The target was a stress-response A/B barrel domain-containing protein from Mycobacteriales.

Target sequence: MPVIHVVTFTFAPDVADEVMADLGAALDDFAPRTGAIRYYHGPDIGVRDGNAHYAVTAVFEGRNAFLDYISDPEHLRLIRDKVAPHLQSRSAVQFDVAPDGFNSPRDAAVFGSAR

Starting minibinder sequence: GNIELYIKETKDSKGETLYLVAFRFNGREMSVFVSDDYDEVYDKLEEYRRDPELFRADVDFVHAF

Backbone model:
Amino acid sequence: MPVIHVVTFTFAPDVADEVMADLGAALDDFAPRTGAIRYYHGPDIGVRDGNAHYAVTAVFEGRNAFLDYISDPEHLRLIRDKVAPHLQSRSAVQFDVAPDGFNSPRDAAVFGSAR
Amino acid sequence: GNIELYIKETKDSKGETLYLVAFRFNGREMSVFVSDDYDEVYDKLEEYRRDPELFRADVDFVHAF
């Protein structure tokens, strides 16, 4: 059963723009090795005050693929080096999505159970 | 708890050696700390052995990403 992972980061108030750029570059480099079906990340687009600063969202084939991702040595190093030193808070959730449980007709046509 | 900690040697995608503070949970080997410096990993392992609450907090932190 596919798993959707969502995490947001809020960095310390005086964090330099280079921190988020460096994180983004590291995530771009790592993305092909995550085992995710989809792997998206980026800074908040800045249209509302009070939002988190940066997010990762990803789709994994199942819980085992997600658990492999969070235990991956390169993932741990990325968190230690690029995230933890600057992090004020984070919020995360993982939830199951049935293979044909899409809420959009467009997504159902692309990811439907006929595959 | 009763979780046993150990050091594991592995390689990154570029072939560079990494050391992990590792443990087993539900039949799966998991990790909580990584460095290319063995002594740093050894010191972290001993710190976790002295402070199980810190270990649990660090597992929760890294596994939320």
């Amino acid at each position: 059963m596919p798993v959707i992972h969502v995490v947001t980061f809020t960095f310390a108030p005086d964090v330099a723009d280079e921190v988020m750029a460096d994180l983004g570059a590291a995530l771009d480099d790592f993305a092909p090795r995550t085992g995710a079906i989809r792997y998206y990340h980026g800074p908040d687009i800045g249209v509302r005050d009070g939002n988190a600063h940066y997010a990762v969202t990803a789709v994994f084939e199942g819980r085992n693929a997600f658990l492999d991702y969070i235990s991956d040595p390169e993932h741990l190093r990325l968190i230690r080096d690029k995230v933890a030193p600057h992090l004020q808070s984070r919020s995360a959730v993982q939830f199951d999505v049935a293979p044909d449980g899409f809420n959009s007709p467009r997504d159902a046509a692309v990811f439907g159970s006929a595959r | 708890g009763n979780i046993e900690l150990y050091i594991k040697e592995t390689k990154d995608s570029k072939g560079e050696t990494l050391y992990l503070v590792a443990f087993r949970f539900n039949g799966r080997e998991m990790s909580v700390f990584v460095s290319d410096d063995y002594d740093e990993v050894y010191d972290k392992l001993e710190e976790y052995r002295r402070d199980p609450e810190l270990f649990r907090a660090d597992v929760d932190f890294v596994h939320a990403f």

Every structure described here, and every gain, loss or lack of change in binding, is a computational estimate rather than a measurement.

The first candidate changed the binder's R to M at position 28, and predicted binding was reduced. From the third strand, R28 had made a salt bridge with target D68, hydrogen-bonded to N64 and rested against L67. With methionine, the binder could not be placed reliably. Methionine keeps a long flexible chain but has no charged tip, so the polar interactions were probably what mattered.

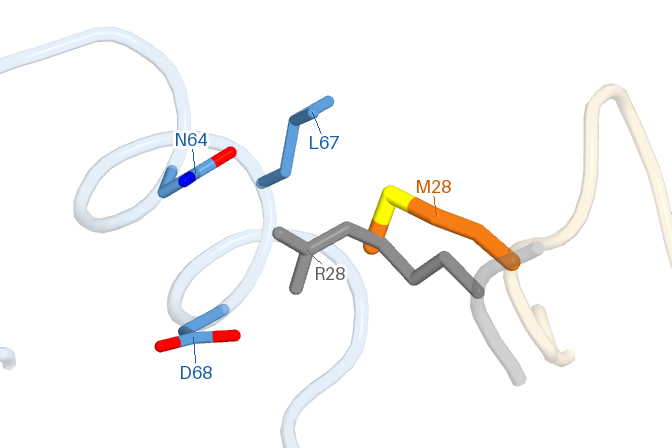
R to M at position 28 beside target N64, L67 and D68, with the old side chain gray, the new one orange and target residues blue. Here and below, any dashes link polar atoms that lie close in one sampled model; some don't hold up in repeat predictions, and the text doesn't count them.

Next came R to N at position 28, A to F at 64 and F to Y at 65, which together were predicted to be very harmful. Again the binding mode was uncertain. Asparagine could not replace the salt bridge, and A64 had sat against target R90, perhaps with little room to grow. The binder's terminal F65 had nestled among target F9, I79, V83, L87 and R90, a largely hydrophobic pocket that might resist a hydroxyl group. Any of the three could have contributed.

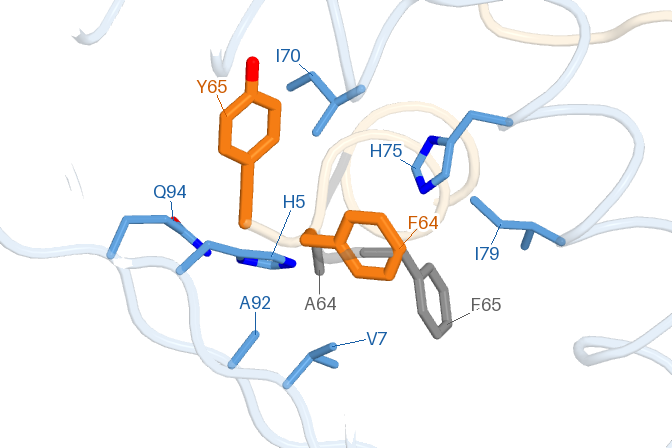
F to Y at position 65 and A to F at 64, laid onto the earlier pose, with nearby target residues including V7, H75 and I79.

With D to E at position 12, L to D at 18 and S to N at 31, predicted binding was essentially unchanged. The salt bridge to target R77 moved from binder position 12 to the new D18, and N31 gained hydrogen bonds with target S71. Meanwhile, binder S13 lost its hydrogen bond to target E74 and its packing against R33. Gains and losses may have cancelled, and the starting design remained the baseline.

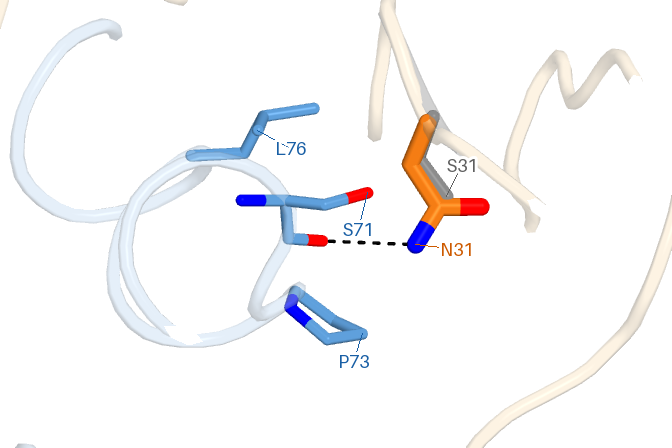
S to N at position 31, with target S71, P73 and L76.

A single mutation, S to A at position 31, improved predicted binding. Serine on this third-strand site had only grazed target S71 and L76, whereas with alanine the backbone hydrogen-bonded to S71. A small side chain with no hydroxyl to satisfy plausibly let the strand settle against the target. This candidate became the baseline.

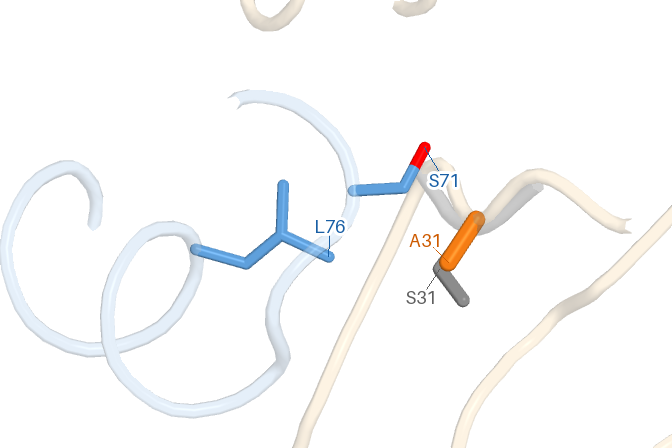
S to A at position 31, with target S71 and L76.

Y to W at position 6 and E to Q at 16 were jointly predicted to be helpful, and both were carried forward. Position 6 made no lasting contact with either side chain. On the second strand, Q16 formed a hydrogen bond to target R77 that glutamate had not made. That bond was the visible gain, although an effect of W6 on the binder's fold could not be excluded.

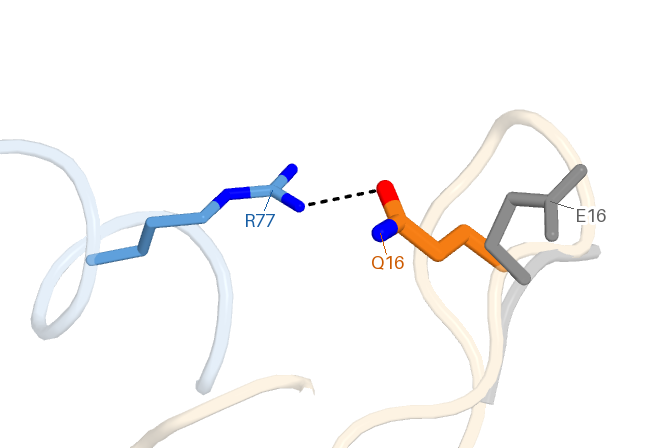
E to Q at position 16, with target R77.

The following candidate combined Q to S at position 16, E to Q at 40 and D to P at 60, and predicted binding fell sharply. The short serine no longer reached target R77, and neutralizing E40 in the binder's first helix removed its salt bridge with target R80. Proline lost the backbone hydrogen bond from position 60 to target R90, and may have distorted the second helix, since binder H63, A64 and F65 also lost contacts.

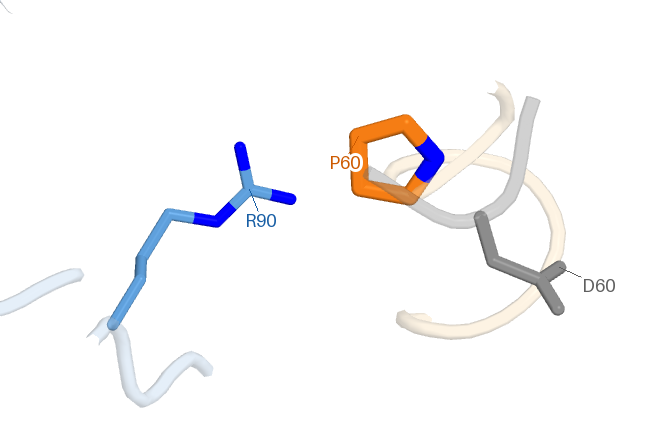
D to P at position 60, with target R90.

M to F at position 30, A to L at 31 and F to H at 65 also greatly reduced predicted binding. F30 gave up methionine's contact with target I70, and L31 leaned on target P73 but lost the backbone bond to S71. Most strikingly, H65 no longer engaged the target, whereas phenylalanine had filled the pocket and made backbone hydrogen bonds to H5, Y69 and H75. A smaller, polar ring was probably a poor match for that site.

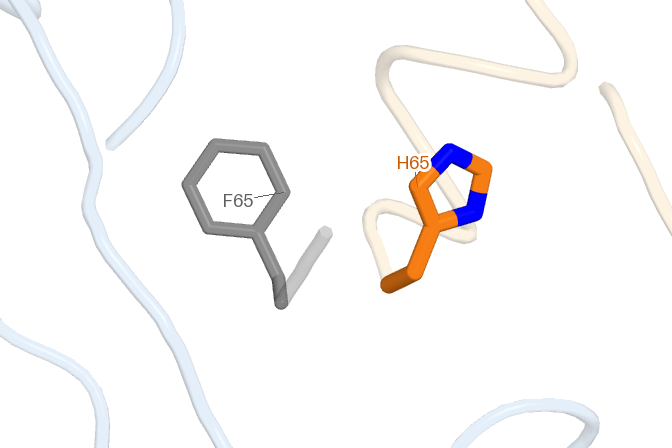
F to H at position 65, with the old binder laid onto the new pose and no target residue near enough to draw.

Changing R to W at position 28 and F to L at 65 was predicted to do substantial harm. Tryptophan still lay against target N64 and L67, but without the hydrogen bond or the salt bridge to D68. Leucine reached target F9 and I79 while losing V83, L87, R90 and the backbone bonds. Hydrophobic contact alone appeared insufficient, though the two effects could not be separated.

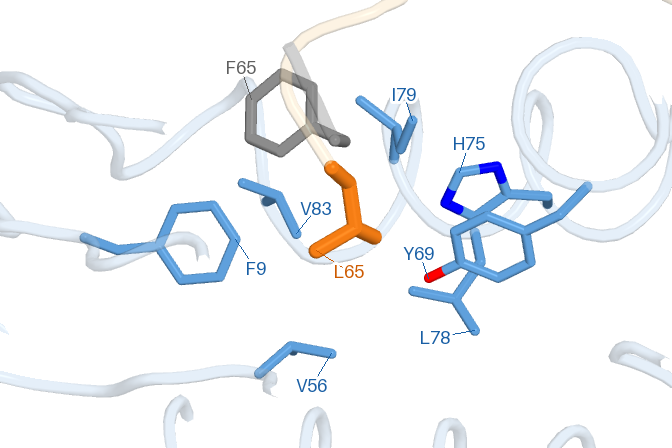
F to L at position 65, with target residues including F9, I79 and V83.

Predicted binding was much reduced by S to N at position 13, Q to F at 16 and F to K at 61. In its loop, binder S13 had hydrogen-bonded to target R33 and E74, which asparagine merely brushed. F16 lost the bond to target R77. K61 made a backbone bond to target R90 but abandoned the hydrophobic contacts with A84 and L87, and binder F65 slipped away from L87 too.

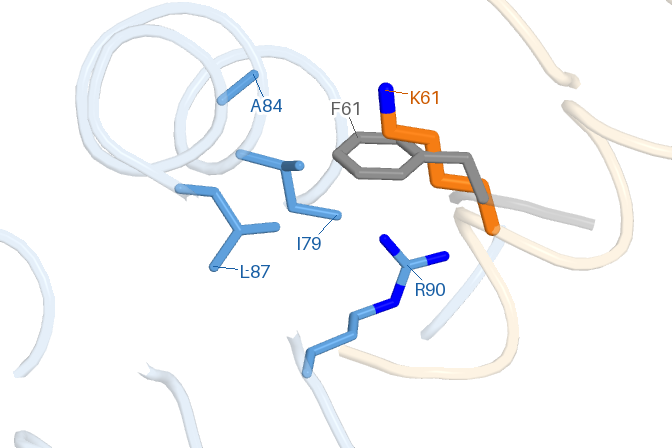
F to K at position 61, with target I79, A84, L87 and R90.

F to E at position 33 and F to H at 61 produced another large predicted loss. Binder position 33 had been only marginally in contact, and glutamate formed no salt bridge with nearby target R80. H61 hydrogen-bonded to target R90 but, like lysine, left A84 and L87. This suggested that polar contacts were a poor exchange for covering that hydrophobic patch.

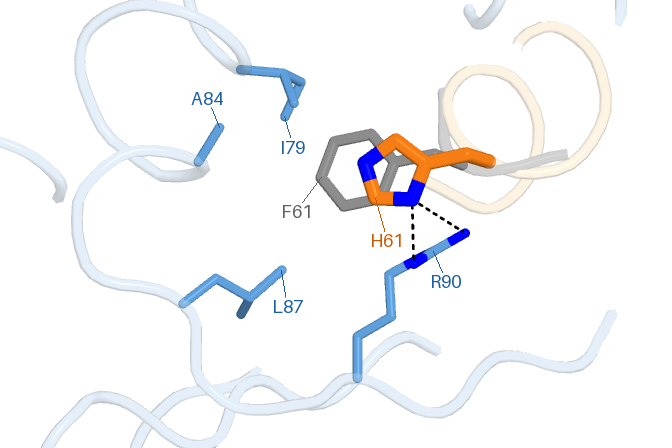
F to H at position 61, with target I79, A84, L87 and R90.

The next candidate carried I to V at position 7, F to E at 25 and D to R at 43, and its predicted binding was improved. None of these binder positions held a persistent contact with the target before or after, so the contacts did not explain the gain. All three mutations entered the baseline.

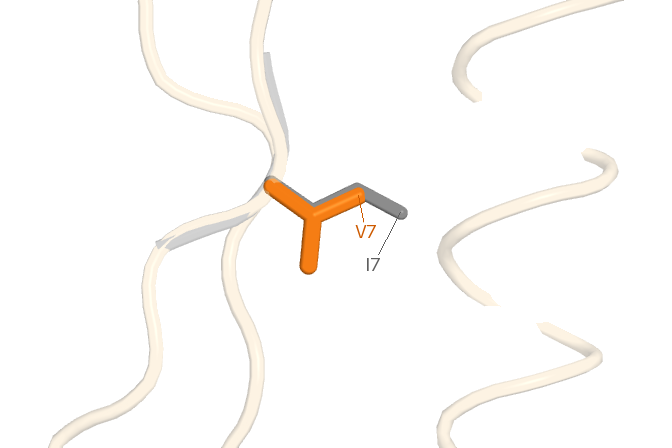
I to V at position 7, with no target residue near enough to draw.

S to F at position 13 with E to L at 25 was predicted to be strongly harmful. F13 still touched target R33 and E74 but could not hydrogen-bond to them, and binder D12 and L18 lost packing against target E74 and P73. Position 25 stayed away from the interface. The loop was therefore the likelier cause, and it seemed to need serine's small size and hydroxyl.

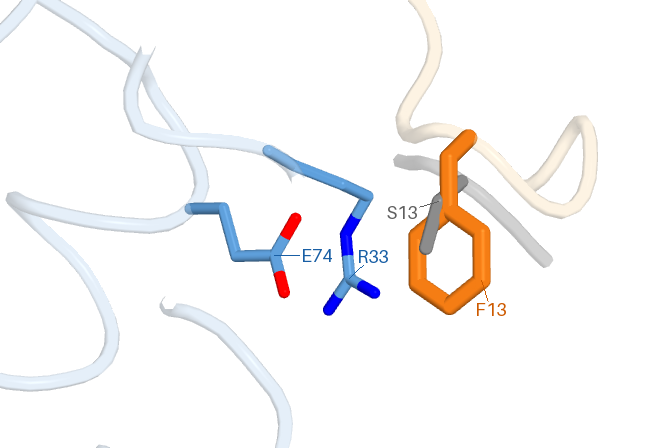
S to F at position 13, with target R33 and E74.

L to K at position 5 and V to A at 62 were predicted to be harmless overall, and the baseline stayed as it was. Position 5 lay outside the interface. In the second helix, alanine only skimmed target L76, where valine had fitted against it. Either that contact was dispensable or K5 offset its loss.

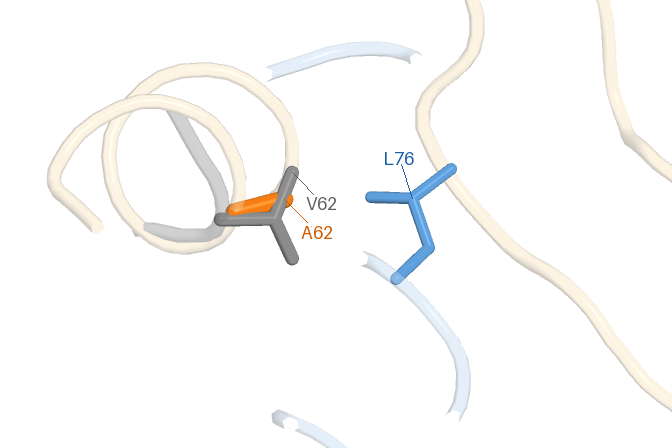
V to A at position 62, with target L76.

Combining D to Y at position 12, F to Y at 61 and F to L at 65 severely reduced predicted binding. No dependable complex emerged, so the new contacts were unknown. Tyrosine could not reproduce the salt bridge from binder D12 to target R77, and both phenylalanines of the hydrophobic anchor had been altered at once.

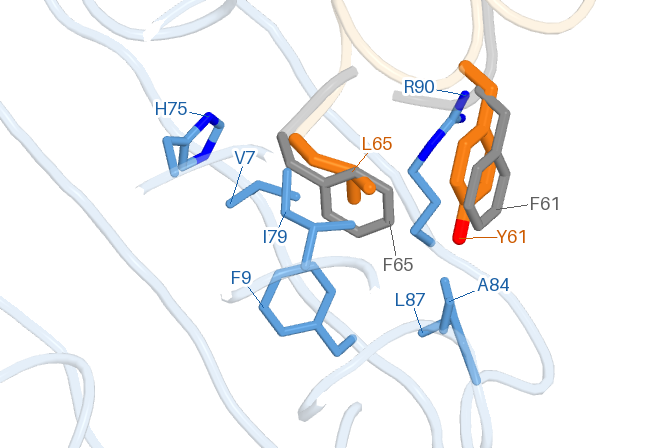
F to L at position 65 and F to Y at 61, with target residues including F9, I79, A84 and L87.

L to K at position 20, A to F at 31 and E to Q at 40 were likewise predicted to be very harmful, leaving the binder's placement uncertain. Lysine put a charge where L20 had lain against target P73, phenylalanine may have crowded the close approach to target S71, and glutamine again removed the charge that paired with R80.

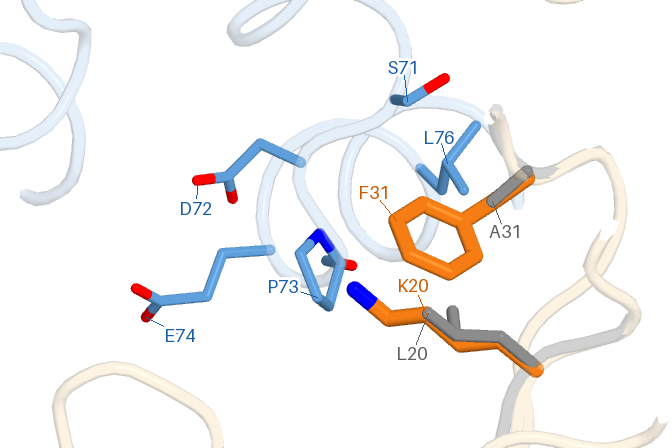
L to K at position 20 and A to F at 31, laid onto the earlier pose, with target residues including S71, P73 and L76.

With L to K at position 5, V to A at 41 and L to K at 54, predicted binding improved, and the candidate became the baseline. None of these positions engaged the target, and binder R28 and M30 actually lost packing against target N64 and I70. The contacts offered no explanation, though a change in the binder's own fold or surface was possible.

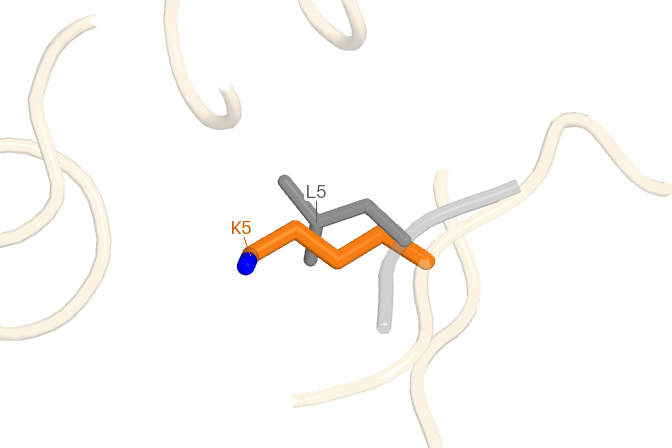
L to K at position 5, with no target residue near enough to draw.

That candidate was the best overall, with a confidently modelled interface and predicted binding much improved over the start. It carried K5, W6, V7, Q16, E25, A31, A41, R43 and K54, of which only Q16 and A31 contacted the target.

Final sequence: GNIEKWVKETKDSKGQTLYLVAFRENGREMAVFVSDDYDEAYRKLEEYRRDPEKFRADVDFVHAF

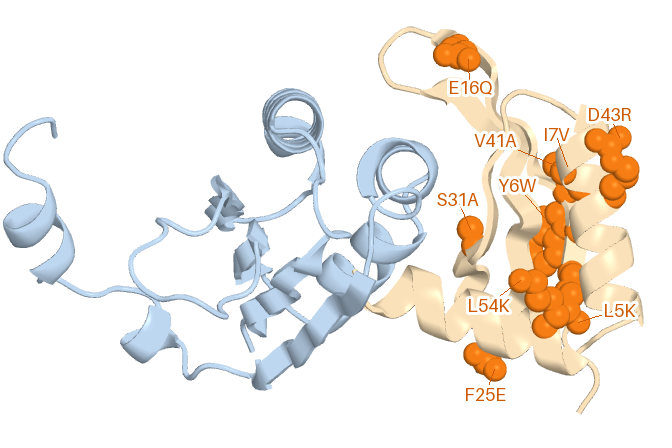
The whole final complex, with the target pale blue, the binder pale orange and side chains that differ from the start as orange spheres.

For this target, the predictions favored a hydrophobic anchor supported by well-placed polar groups. The anchor was phenylalanine at binder position 65, among target F9, I79, V83 and L87, and at 61, against A84 and L87, with backbone bonds from positions 60 and 61 to target R90. Along the strands and loop, they favored arginine at 28 for target N64 and D68, alanine at 31 beside S71, serine at 13 for R33 and E74, and leucine at 20 against P73. Target R77 was well served by binder D12 and Q16, and R80 by binder E40.

The predictions argued against replacing either anchoring phenylalanine, removing the charge at 28 or 40, adding bulky hydrophobic groups at 13 or 31, and putting proline at 60. Only the preferences at 28 and 31 were tested by single mutations, so the rest remained inferences from combined changes.